Student: An aspartate in one of the target's loops sits among the antibody's heavy-chain loops. The target is a DUF3297 family protein from Comamonadaceae, with this sequence: MNETTPFPPLPDHLSIDQRSPFHVAAVFEHDVGIRLNDKERLDVAEYCISEGWVKVPAGKTLDRKGNPLLIKLKGKVEAFYL

The starting antibody Fv is: VH: EVQLLESGGGLVQPGGSLRLSCAASGFSVISFSMAWVRQAPGKGLEWVSLLRGKTGETYYADSVKGRFTISRDNSKNTLFLQMNRLRVEDTAVYFCVRRDNKFSGSFGLWGRGTLVTVSS VL: DIQMTQSPSTLSASVGDRVTMTCRASQTIELLLAWYQQKPGKAPKLLIYQTSMLQSGIPSRFSGSGSGTEFTLTISSLQPDDVATYYCQQYYDGYTFGLGTKVEIK

Structure prediction before any mutation:
């Protein structure tokens, strides 16, 4: 049985956070890749193509729940299905 | 509901061939990167191969290049690993895995594994 | 080729203890590290991805930290259900697992 869903168009702005207004559940039924300045990143939590940024974990900084704080990195952003 | 089920393991002589299957349910194999990870008895984990979902691009560990082929049948929603010229060191439990869809390369979904024993 | 070194190989602790284990990469892997739990006869289970992100359904007593080449997995209060082998895995360049840390209860 094939349980495929369509590949929806990738939005200009997308977040992995289910509580974000930029979360699009249908997109996450697929594997999504992100490049920043032509280099693939595997740590992106949110992107905006038109504004040219991604949000990634800060690494060393955690909030009170132990989640990384996010920082914005600017550049050329591409999103694609893997 | 979302699961992976491997089959096709067994006993085979060195130099022989075996094809492993992995039936996916609850999602489509073209929507995610799929991979094989193996574990020799009493040993750690070793990534073997990966097949990208949409692009179909394939990747192999150096230890299996030229001998193993990863593939899929989209109509059956099934991933395969064709293993040729098997060696004793290929003896392992082979896990079918799906790469996570959280913009990461981690493996969030694992099958139960299928045992391949290469022995005279 | 990125090698992952885990220590200790075996760790014994009492129920309720804070348990910490380490994973070191042979070169920087930024934050691209995952932790897995494996019980005998079972498939590994993803605990943590991107160094510190807790996978859905995993108890909050598990936490991860680190960056670059040095990473830790912490269990804040060891439970009997946590007896297992723990593997780290980099996904910066290819996929390489550590050899594991076996956690036991005294």
């Amino acid at each position: 049985m094939n349980e495929t869903t369509p590949f929806p168009p990738l939005p200009d702005h997308l977040s992995i956070d289910q509580r974000s207004p930029f979360h699009v559940a249908a997109v996450f039924e697929h594997d999504v890749g992100i490049r920043l300045n032509d280099k693939e990143r595997l740590d992106v939590a949110e992107y905006c193509i038109s504004e040219g940024w991604v949000k990634v974990p800060a690494g060393k900084t955690l909030d009170r729940k132990g989640n990384p704080l996010l920082i914005k990195l600017k550049g050329k952003v591409e999103a694609f299905y893997l | 509901e979302v699961q992976l089920l491997e089959s096709g393991g067994g006993l085979v002589q060195p130099g022989g061939s075996l094809r492993l299957s992995c039936a996916a349910s609850g999602f489509s194999v073209i929507s995610f990167s799929m991979a094989w990870v193996r574990q020799a008895p009493g040993k750690g984990l070793e990534w073997v191969s990966l097949l990208r979902g949409k692009t179909g691009e394939t990747y192999y560990a150096d230890s299996v290049k030229g001998r193993f082929t990863i593939s899929r049948d989209n109509s059956k929603n099934t991933l395969f690993l064709q293993m040729n010229r098997l060696r004793v060191e290929d003896t392992a439990v082979y896990f079918c895995v799906r790469r996570d869809n959280k913009f990461s390369g981690s493996f969030g979904l694992w099958g139960r594994g299928t045992l391949v024993t290469v022995s005279s | 080729d990125i090698q992952m070194t885990q220590s200790p190989s075996t760790l014994s602790a009492s129920v309720g203890d804070r348990v910490t284990m380490t994973c070191r990469a042979s070169q920087t892997i930024e934050l691209l590290l995952a932790w897995y739990q494996q019980k005998p006869g079972k498939a590994p289970k993803l605990l943590i991805y991107q160094t510190s992100m807790l996978q859905s359904g995993i108890p909050s007593r598990f936490s991860g930290s680190g960056s670059g080449t040095e990473f830790t997995l912490t269990i804040s209060s060891l439970q009997p259900d946590d007896v297992a082998t723990y593997y780290c895995q980099q996904y910066y360049d290819g996929y390489t697992f550590g050899l594991g840390t076996k956690v036991e209860i005294k």

How should I read the results?

Tutor: Every structure and outcome here is a model's prediction, and nothing is measured. Numbering is sequential along each chain. Antibody residues carry VH or VL, and unlabelled ones, like that aspartate, D31, are the target's. Each trial is compared with the incumbent, the best design so far.

Student: The first trial is VH S31->I + S33->K + R99->Y. The serines hydrogen-bond to H30 and D31 respectively, and the arginine forms a salt bridge with D31. Is it worth synthesizing for tighter binding?

Tutor: No, it is predicted to bind far worse. No reliable complex emerges, plausibly because the polar network around D31 is dismantled.

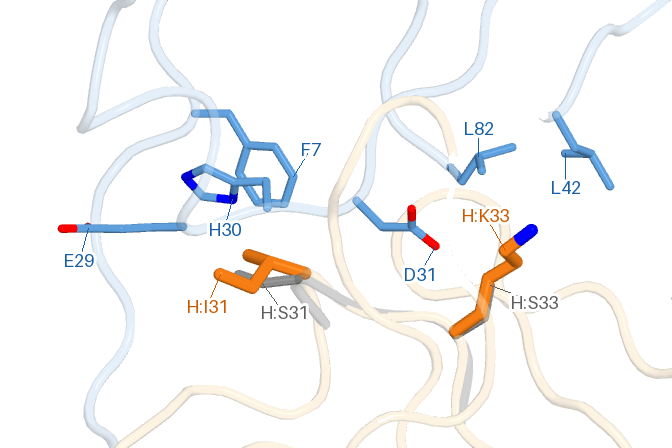
VH S31->I + S33->K is overlaid on the earlier pose near H30 and D31, with old side chains gray, new ones orange and target residues blue. Here and below, any dashes link polar atoms that lie close in one sampled model; a bond that most other predictions lack is treated as absent in the text.

Student: Does VH S31->L + VL M53->L make the binder less effective? The serine bonds to H30, and the methionine, in CDR-L2, rests on P68.

Tutor: Yes, less effective in the model, with an uncertain pose. Leucine cannot supply serine's hydrogen bond, though either mutation could be responsible.

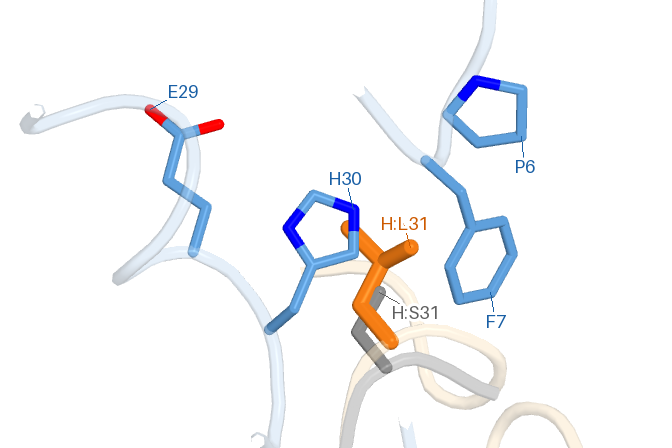
VH S31->L is shown near E29 and H30.

Student: In VH F32->I + G105->A, the CDR-H1 phenylalanine lies against E29 and H30, and the CDR-H3 glycine grazes L42. Stronger or weaker?

Tutor: Stronger, by prediction, so this becomes the incumbent. VH I32 packs against H30 and D31, VH A105 meets L42, and VH S31 rearranges its bonding to H30. The smaller isoleucine may fit this loop better, but the credit cannot be divided.

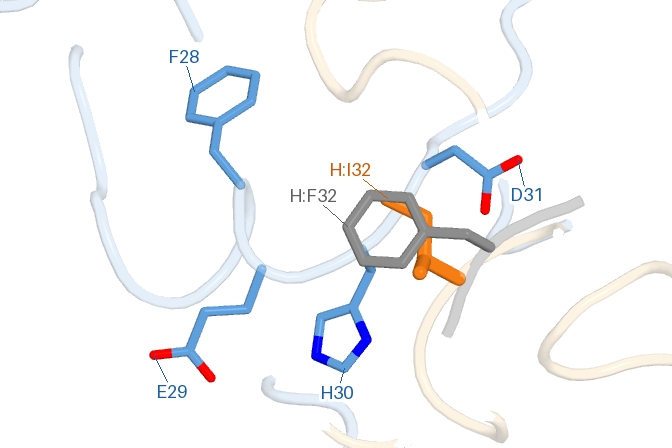
VH F32->I is shown with E29, H30 and D31.

Student: How is binding affected by VH D100->S + VL L31->N? The aspartate only brushes D31, while the CDR-L1 leucine covers P57 and G59.

Tutor: Negatively, the model says. The serine stays marginal, and the asparagine shifts to D43 without hydrogen-bonding. It may give up nonpolar contact for little return in this setting.

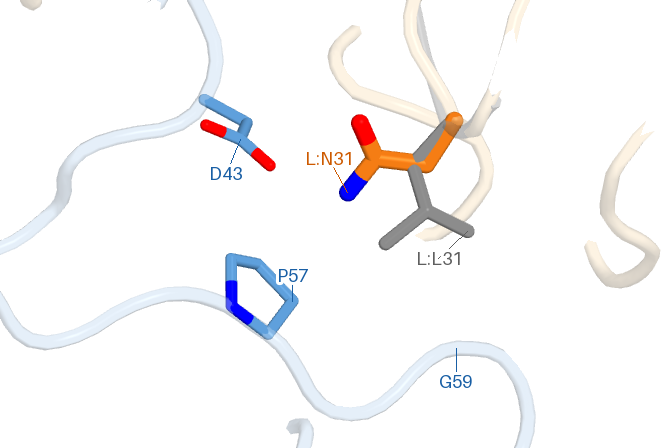
VL L31->N is shown with D43, P57 and G59.

Student: Is VH A105->G + VL L31->N + M53->L favourable? The alanine touches L42, the leucine P57 and G59, and the methionine P57 and P68.

Tutor: No, it is computed to be unfavourable. The glycine leaves L42, the asparagine only skims D43 and P57, and VL L53 keeps just P68. Thinner packing may explain it.

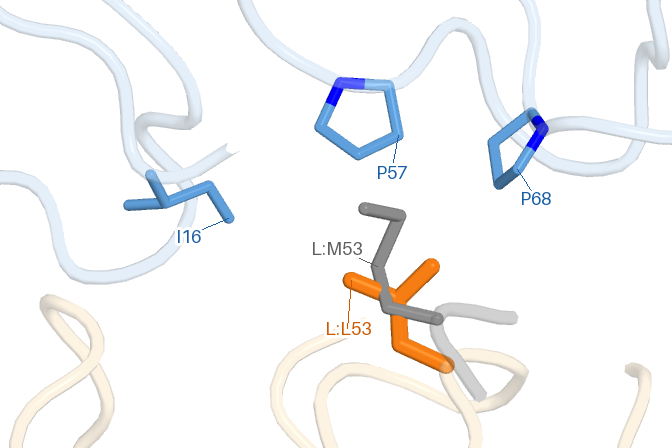
VL M53->L is shown with I16, P57 and P68.

Student: Is VH S31->N + R52->K + VL L32->I worth making? The serine bonds to E29 and H30, the CDR-H2 arginine leans on L82, and the leucine contacts L42 and D43.

Tutor: No, predicted binding is far worse. The isoleucine keeps both neighbours, but VH N31 loses the hydrogen bonds and VH K52 scarcely reaches L82. VH T55 also loses a backbone bond to L82, so I suspect the heavy-chain side.

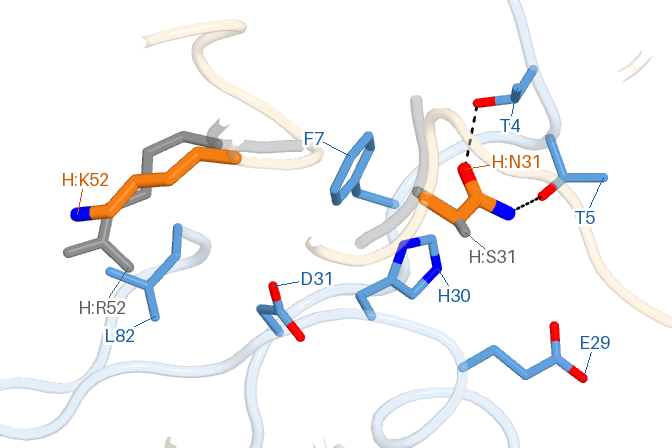
VH S31->N + R52->K is shown with E29, H30 and L82.

Student: Does VH I30->L + I32->F + VL Y91->L reduce effectiveness? In that order, the old residues graze F7, cover H30 and D31, and pack against L42.

Tutor: Yes, greatly, according to the model, which settles on no dependable pose. The mutations undo an accepted change and remove a ring from L42, but the cause stays unresolved.

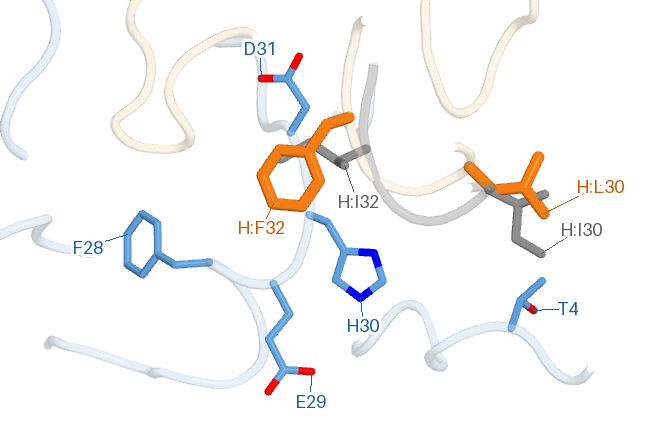
VH I32->F + I30->L is shown near T4, H30 and D31.

Student: Is VH R52->Y + VL L32->V stronger or weaker? The arginine lies on L82, the leucine on L42 and D43.

Tutor: Neither; it is predicted to be about on par, and the incumbent stays. Tyrosine still covers L82, suggesting that positive charge is dispensable there. Valine keeps only L42, while VL Q50 gains a hydrogen bond to the V44 backbone.

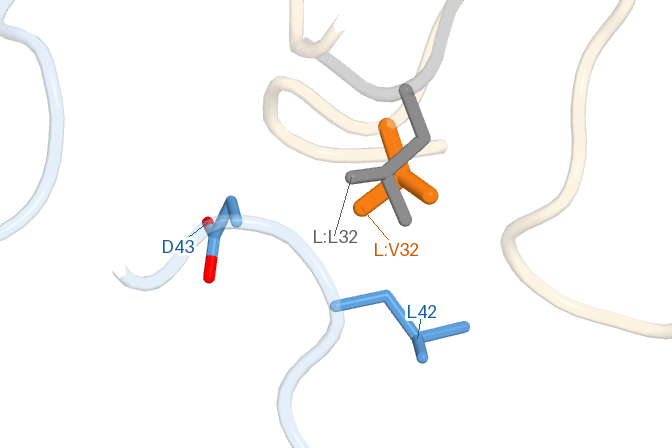
VL L32->V is shown with L42 and D43.

Student: What about VH I32->T + R99->N + N101->Y? The isoleucine contacts H30 and D31, the arginine pairs with D31, and the asparagine bonds to the F28 backbone.

Tutor: Modelled binding falls sharply. Threonine and the new asparagine hardly reach the target, and tyrosine sits against D31 instead of F28. VH R52 takes up a salt bridge with D31, apparently too little to replace the lost anchors.

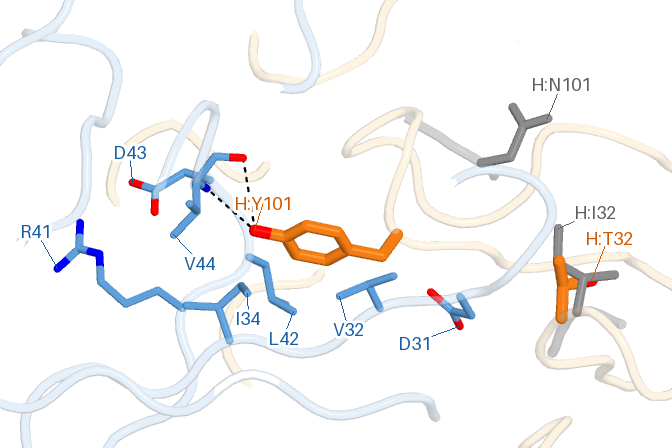
VH N101->Y + I32->T is shown near D31 and V32, with the old binder overlaid on the new pose.

Student: Is VL L31->N + L32->A + M53->L favourable? The old residues contact P57 and G59, L42 and D43, and P57 and P68, respectively.

Tutor: Yes, favourable in the prediction, and it becomes the incumbent. VL N31 now hydrogen-bonds to D43 and the P57 backbone. VL E30 gains a salt bridge with R41, VL Q50 a bond to the V44 backbone, and VL Y92 a bond to K39. The other two mutations appeared together in a losing variant, so the alanine, which hardly touches the target, may make room for this polar network.

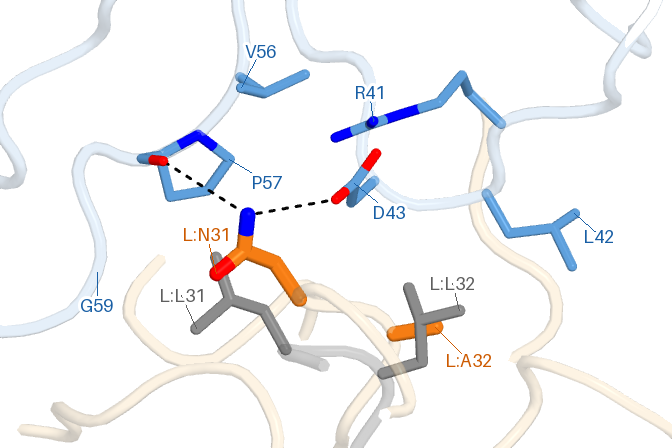
VL L31->N + L32->A is shown with R41, L42, D43 and P57.

Student: Should I synthesize VL T51->A + S52->E + L53->R? The threonine has no steady contact, and the other two rest on P68.

Tutor: No, it is expected to bind far worse. Glutamate drifts toward G59 and K60, arginine moves to I16, and the salt bridge from VL E30 to R41 disappears. Charged side chains probably suit the proline surface poorly.

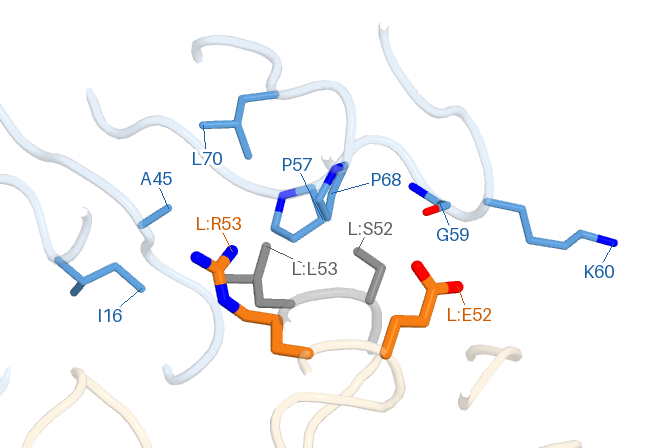
VL L53->R + S52->E is shown with I16, K60 and P68.

Student: Does VH F103->L + VL S52->T + Y91->W make it less effective? The CDR-H3 phenylalanine nestles among L14, I16, F28, V32, I34, V44, A45 and Y47. The serine touches P68, the tyrosine L42.

Tutor: Yes, far less effective, as modelled. Threonine adds G59 and tryptophan bonds to the L42 backbone, but leucine no longer reaches I34, A45 or Y47. An underfilled hydrophobic pocket is the likeliest cause.

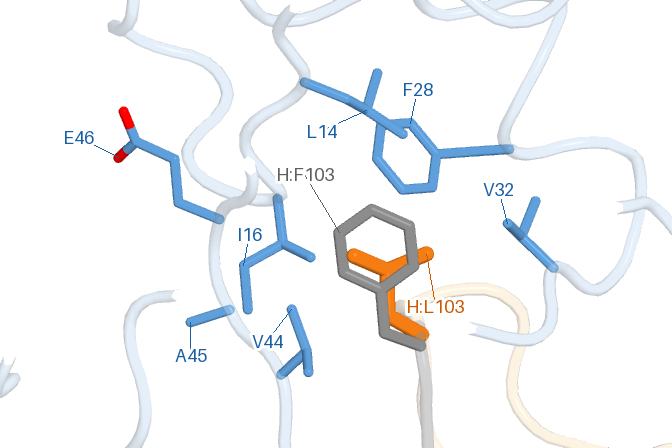
VH F103->L is shown with L14, I16, F28, V32 and V44.

Student: Stronger or weaker with VH S33->F + VL N31->Y + Y92->F? These positions hydrogen-bond to D31, to D43 and P57, and to K39, respectively.

Tutor: Much weaker by prediction, with no trustworthy pose. Bulky rings replace small polar side chains beside both aspartates, which may crowd the interface and strand those charges.

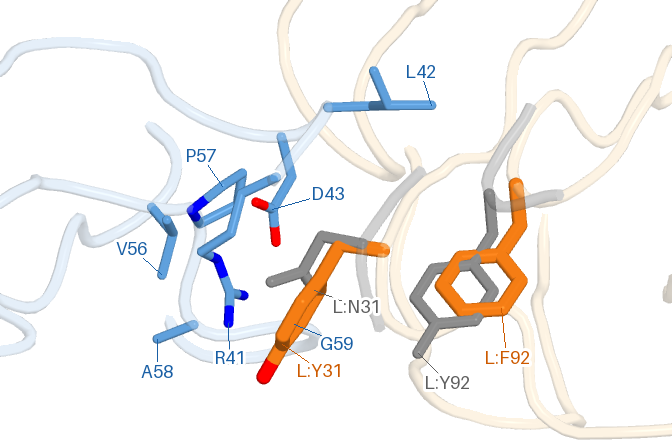
VL N31->Y + Y92->F is shown near R41, D43 and P57.

Student: How does VH D100->S + A105->G + VL T51->S affect binding? The aspartate grazes D31, the alanine now only grazes L42, and the threonine has no lasting contact.

Tutor: Positively, in the model, making this the incumbent. The serines just brush D31 and P57, and glycine has no steady partner, so contacts explain little. Removing a negative charge near D31 might help, although that mutation also appeared in a losing trial.

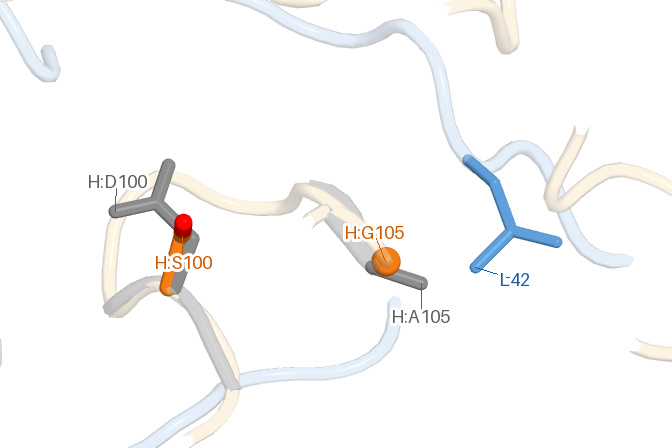
VH D100->S + A105->G is shown with L42.

Student: Is VH S104->N + VL S51->T + Y92->W favourable? The serines skim L42 and P57, and the CDR-L3 tyrosine bonds to K39.

Tutor: No, the prediction is unfavourable. Asparagine still skims L42, threonine loses P57, and tryptophan packs against R41 and L42. VL E30 loses its salt bridge to R41, perhaps displaced by the larger ring.

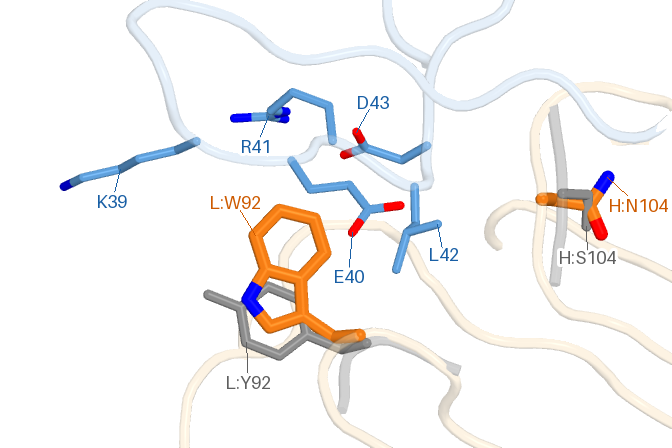
VL Y92->W + VH S104->N is shown with K39, R41 and L42.

Student: Is VH F103->K + VL S51->Y worth synthesizing? The phenylalanine fills the hydrophobic pocket, and the serine lightly touches P57.

Tutor: No, computed binding is far worse, and the pose is unreliable. Burying a lysine's charge among nonpolar residues is probably costly, though the tyrosine may contribute.

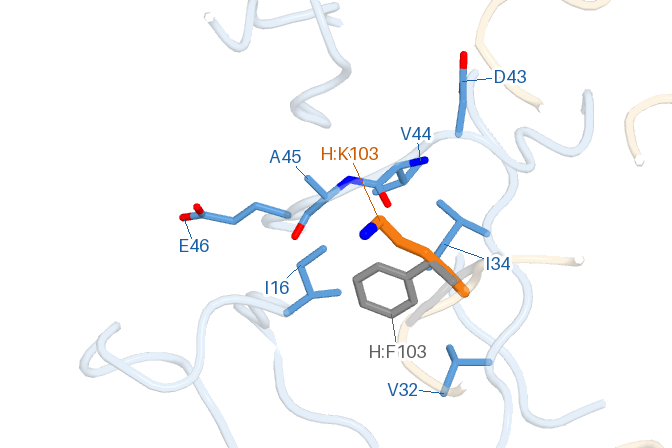
VH F103->K is overlaid on the earlier pose near I16, V32, I34 and V44.

Student: Does VL N31->G + Y92->L make the binder less effective? The asparagine bonds to D43 and P57, the tyrosine to K39.

Tutor: No, it is predicted to be about equally effective, so the incumbent stays. Glycine keeps the backbone hydrogen bond to D43, and leucine merely brushes L42. The lost side-chain bonds seem to matter less than their appearance suggests.

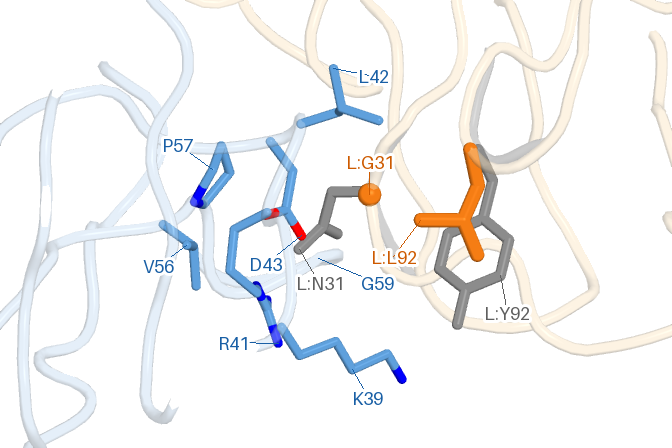
VL N31->G + Y92->L is shown with K39, L42, D43 and P57.

Student: Is VL N31->R + Y49->F + Y91->K stronger or weaker? The asparagine bonds to D43 and P57, the framework tyrosine lies on I16, and the CDR-L3 tyrosine on L42.

Tutor: Far weaker, the model predicts. Phenylalanine keeps I16. Arginine forms a salt bridge with D43, but loses the backbone bond and approaches the like-charged R41, while lysine hardly reaches L42. Repulsion and lost packing plausibly outweigh the new bridge.

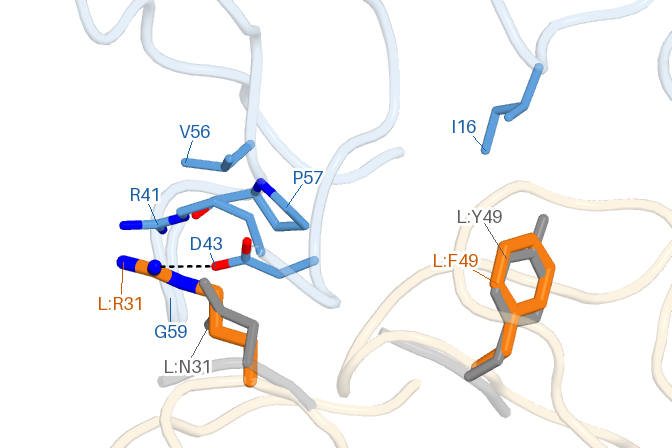
VL N31->R + Y49->F is shown with I16, R41, D43 and P57.

Student: Which design is best overall?

Tutor: The one carrying VH F32->I + D100->S and VL L31->N + L32->A + T51->S + M53->L, with glycine restored at VH 105. It is predicted to bind far better than the start, with a confidently modelled interface. Its sequence is: VH: EVQLLESGGGLVQPGGSLRLSCAASGFSVISISMAWVRQAPGKGLEWVSLLRGKTGETYYADSVKGRFTISRDNSKNTLFLQMNRLRVEDTAVYFCVRRSNKFSGSFGLWGRGTLVTVSS VL: DIQMTQSPSTLSASVGDRVTMTCRASQTIENALAWYQQKPGKAPKLLIYQSSLLQSGIPSRFSGSGSGTEFTLTISSLQPDDVATYYCQQYYDGYTFGLGTKVEIK

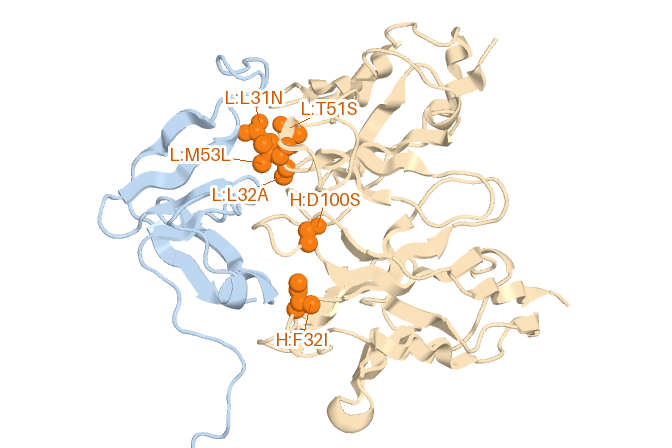
The final complex shows the target in pale blue, the binder in pale orange and side chains that differ from the start as orange spheres.

Student: What does this target want from a binder?

Tutor: The predictions favor an aromatic ring at VH 103, filling the pocket lined by I16, F28, V32 and V44. Around F28 to D31, they favor serines at VH 31 and 33, isoleucine at VH 32, arginine at VH 99 and asparagine at VH 101. Arginine or tyrosine at VH 52 can cover L82.

On the light chain, they favor small residues at VL 31 and 32, a backbone bond to D43, and VL E30 paired with R41. Tyrosine suits VL 91 against L42, and uncharged residues suit VL 52 and 53 against P68.

They disfavor a smaller or charged residue in the pocket, bulky replacements for the small polar residues beside D31 and D43, and positive charge near R41. Since mutations always came in groups, each single-position preference remains an inference.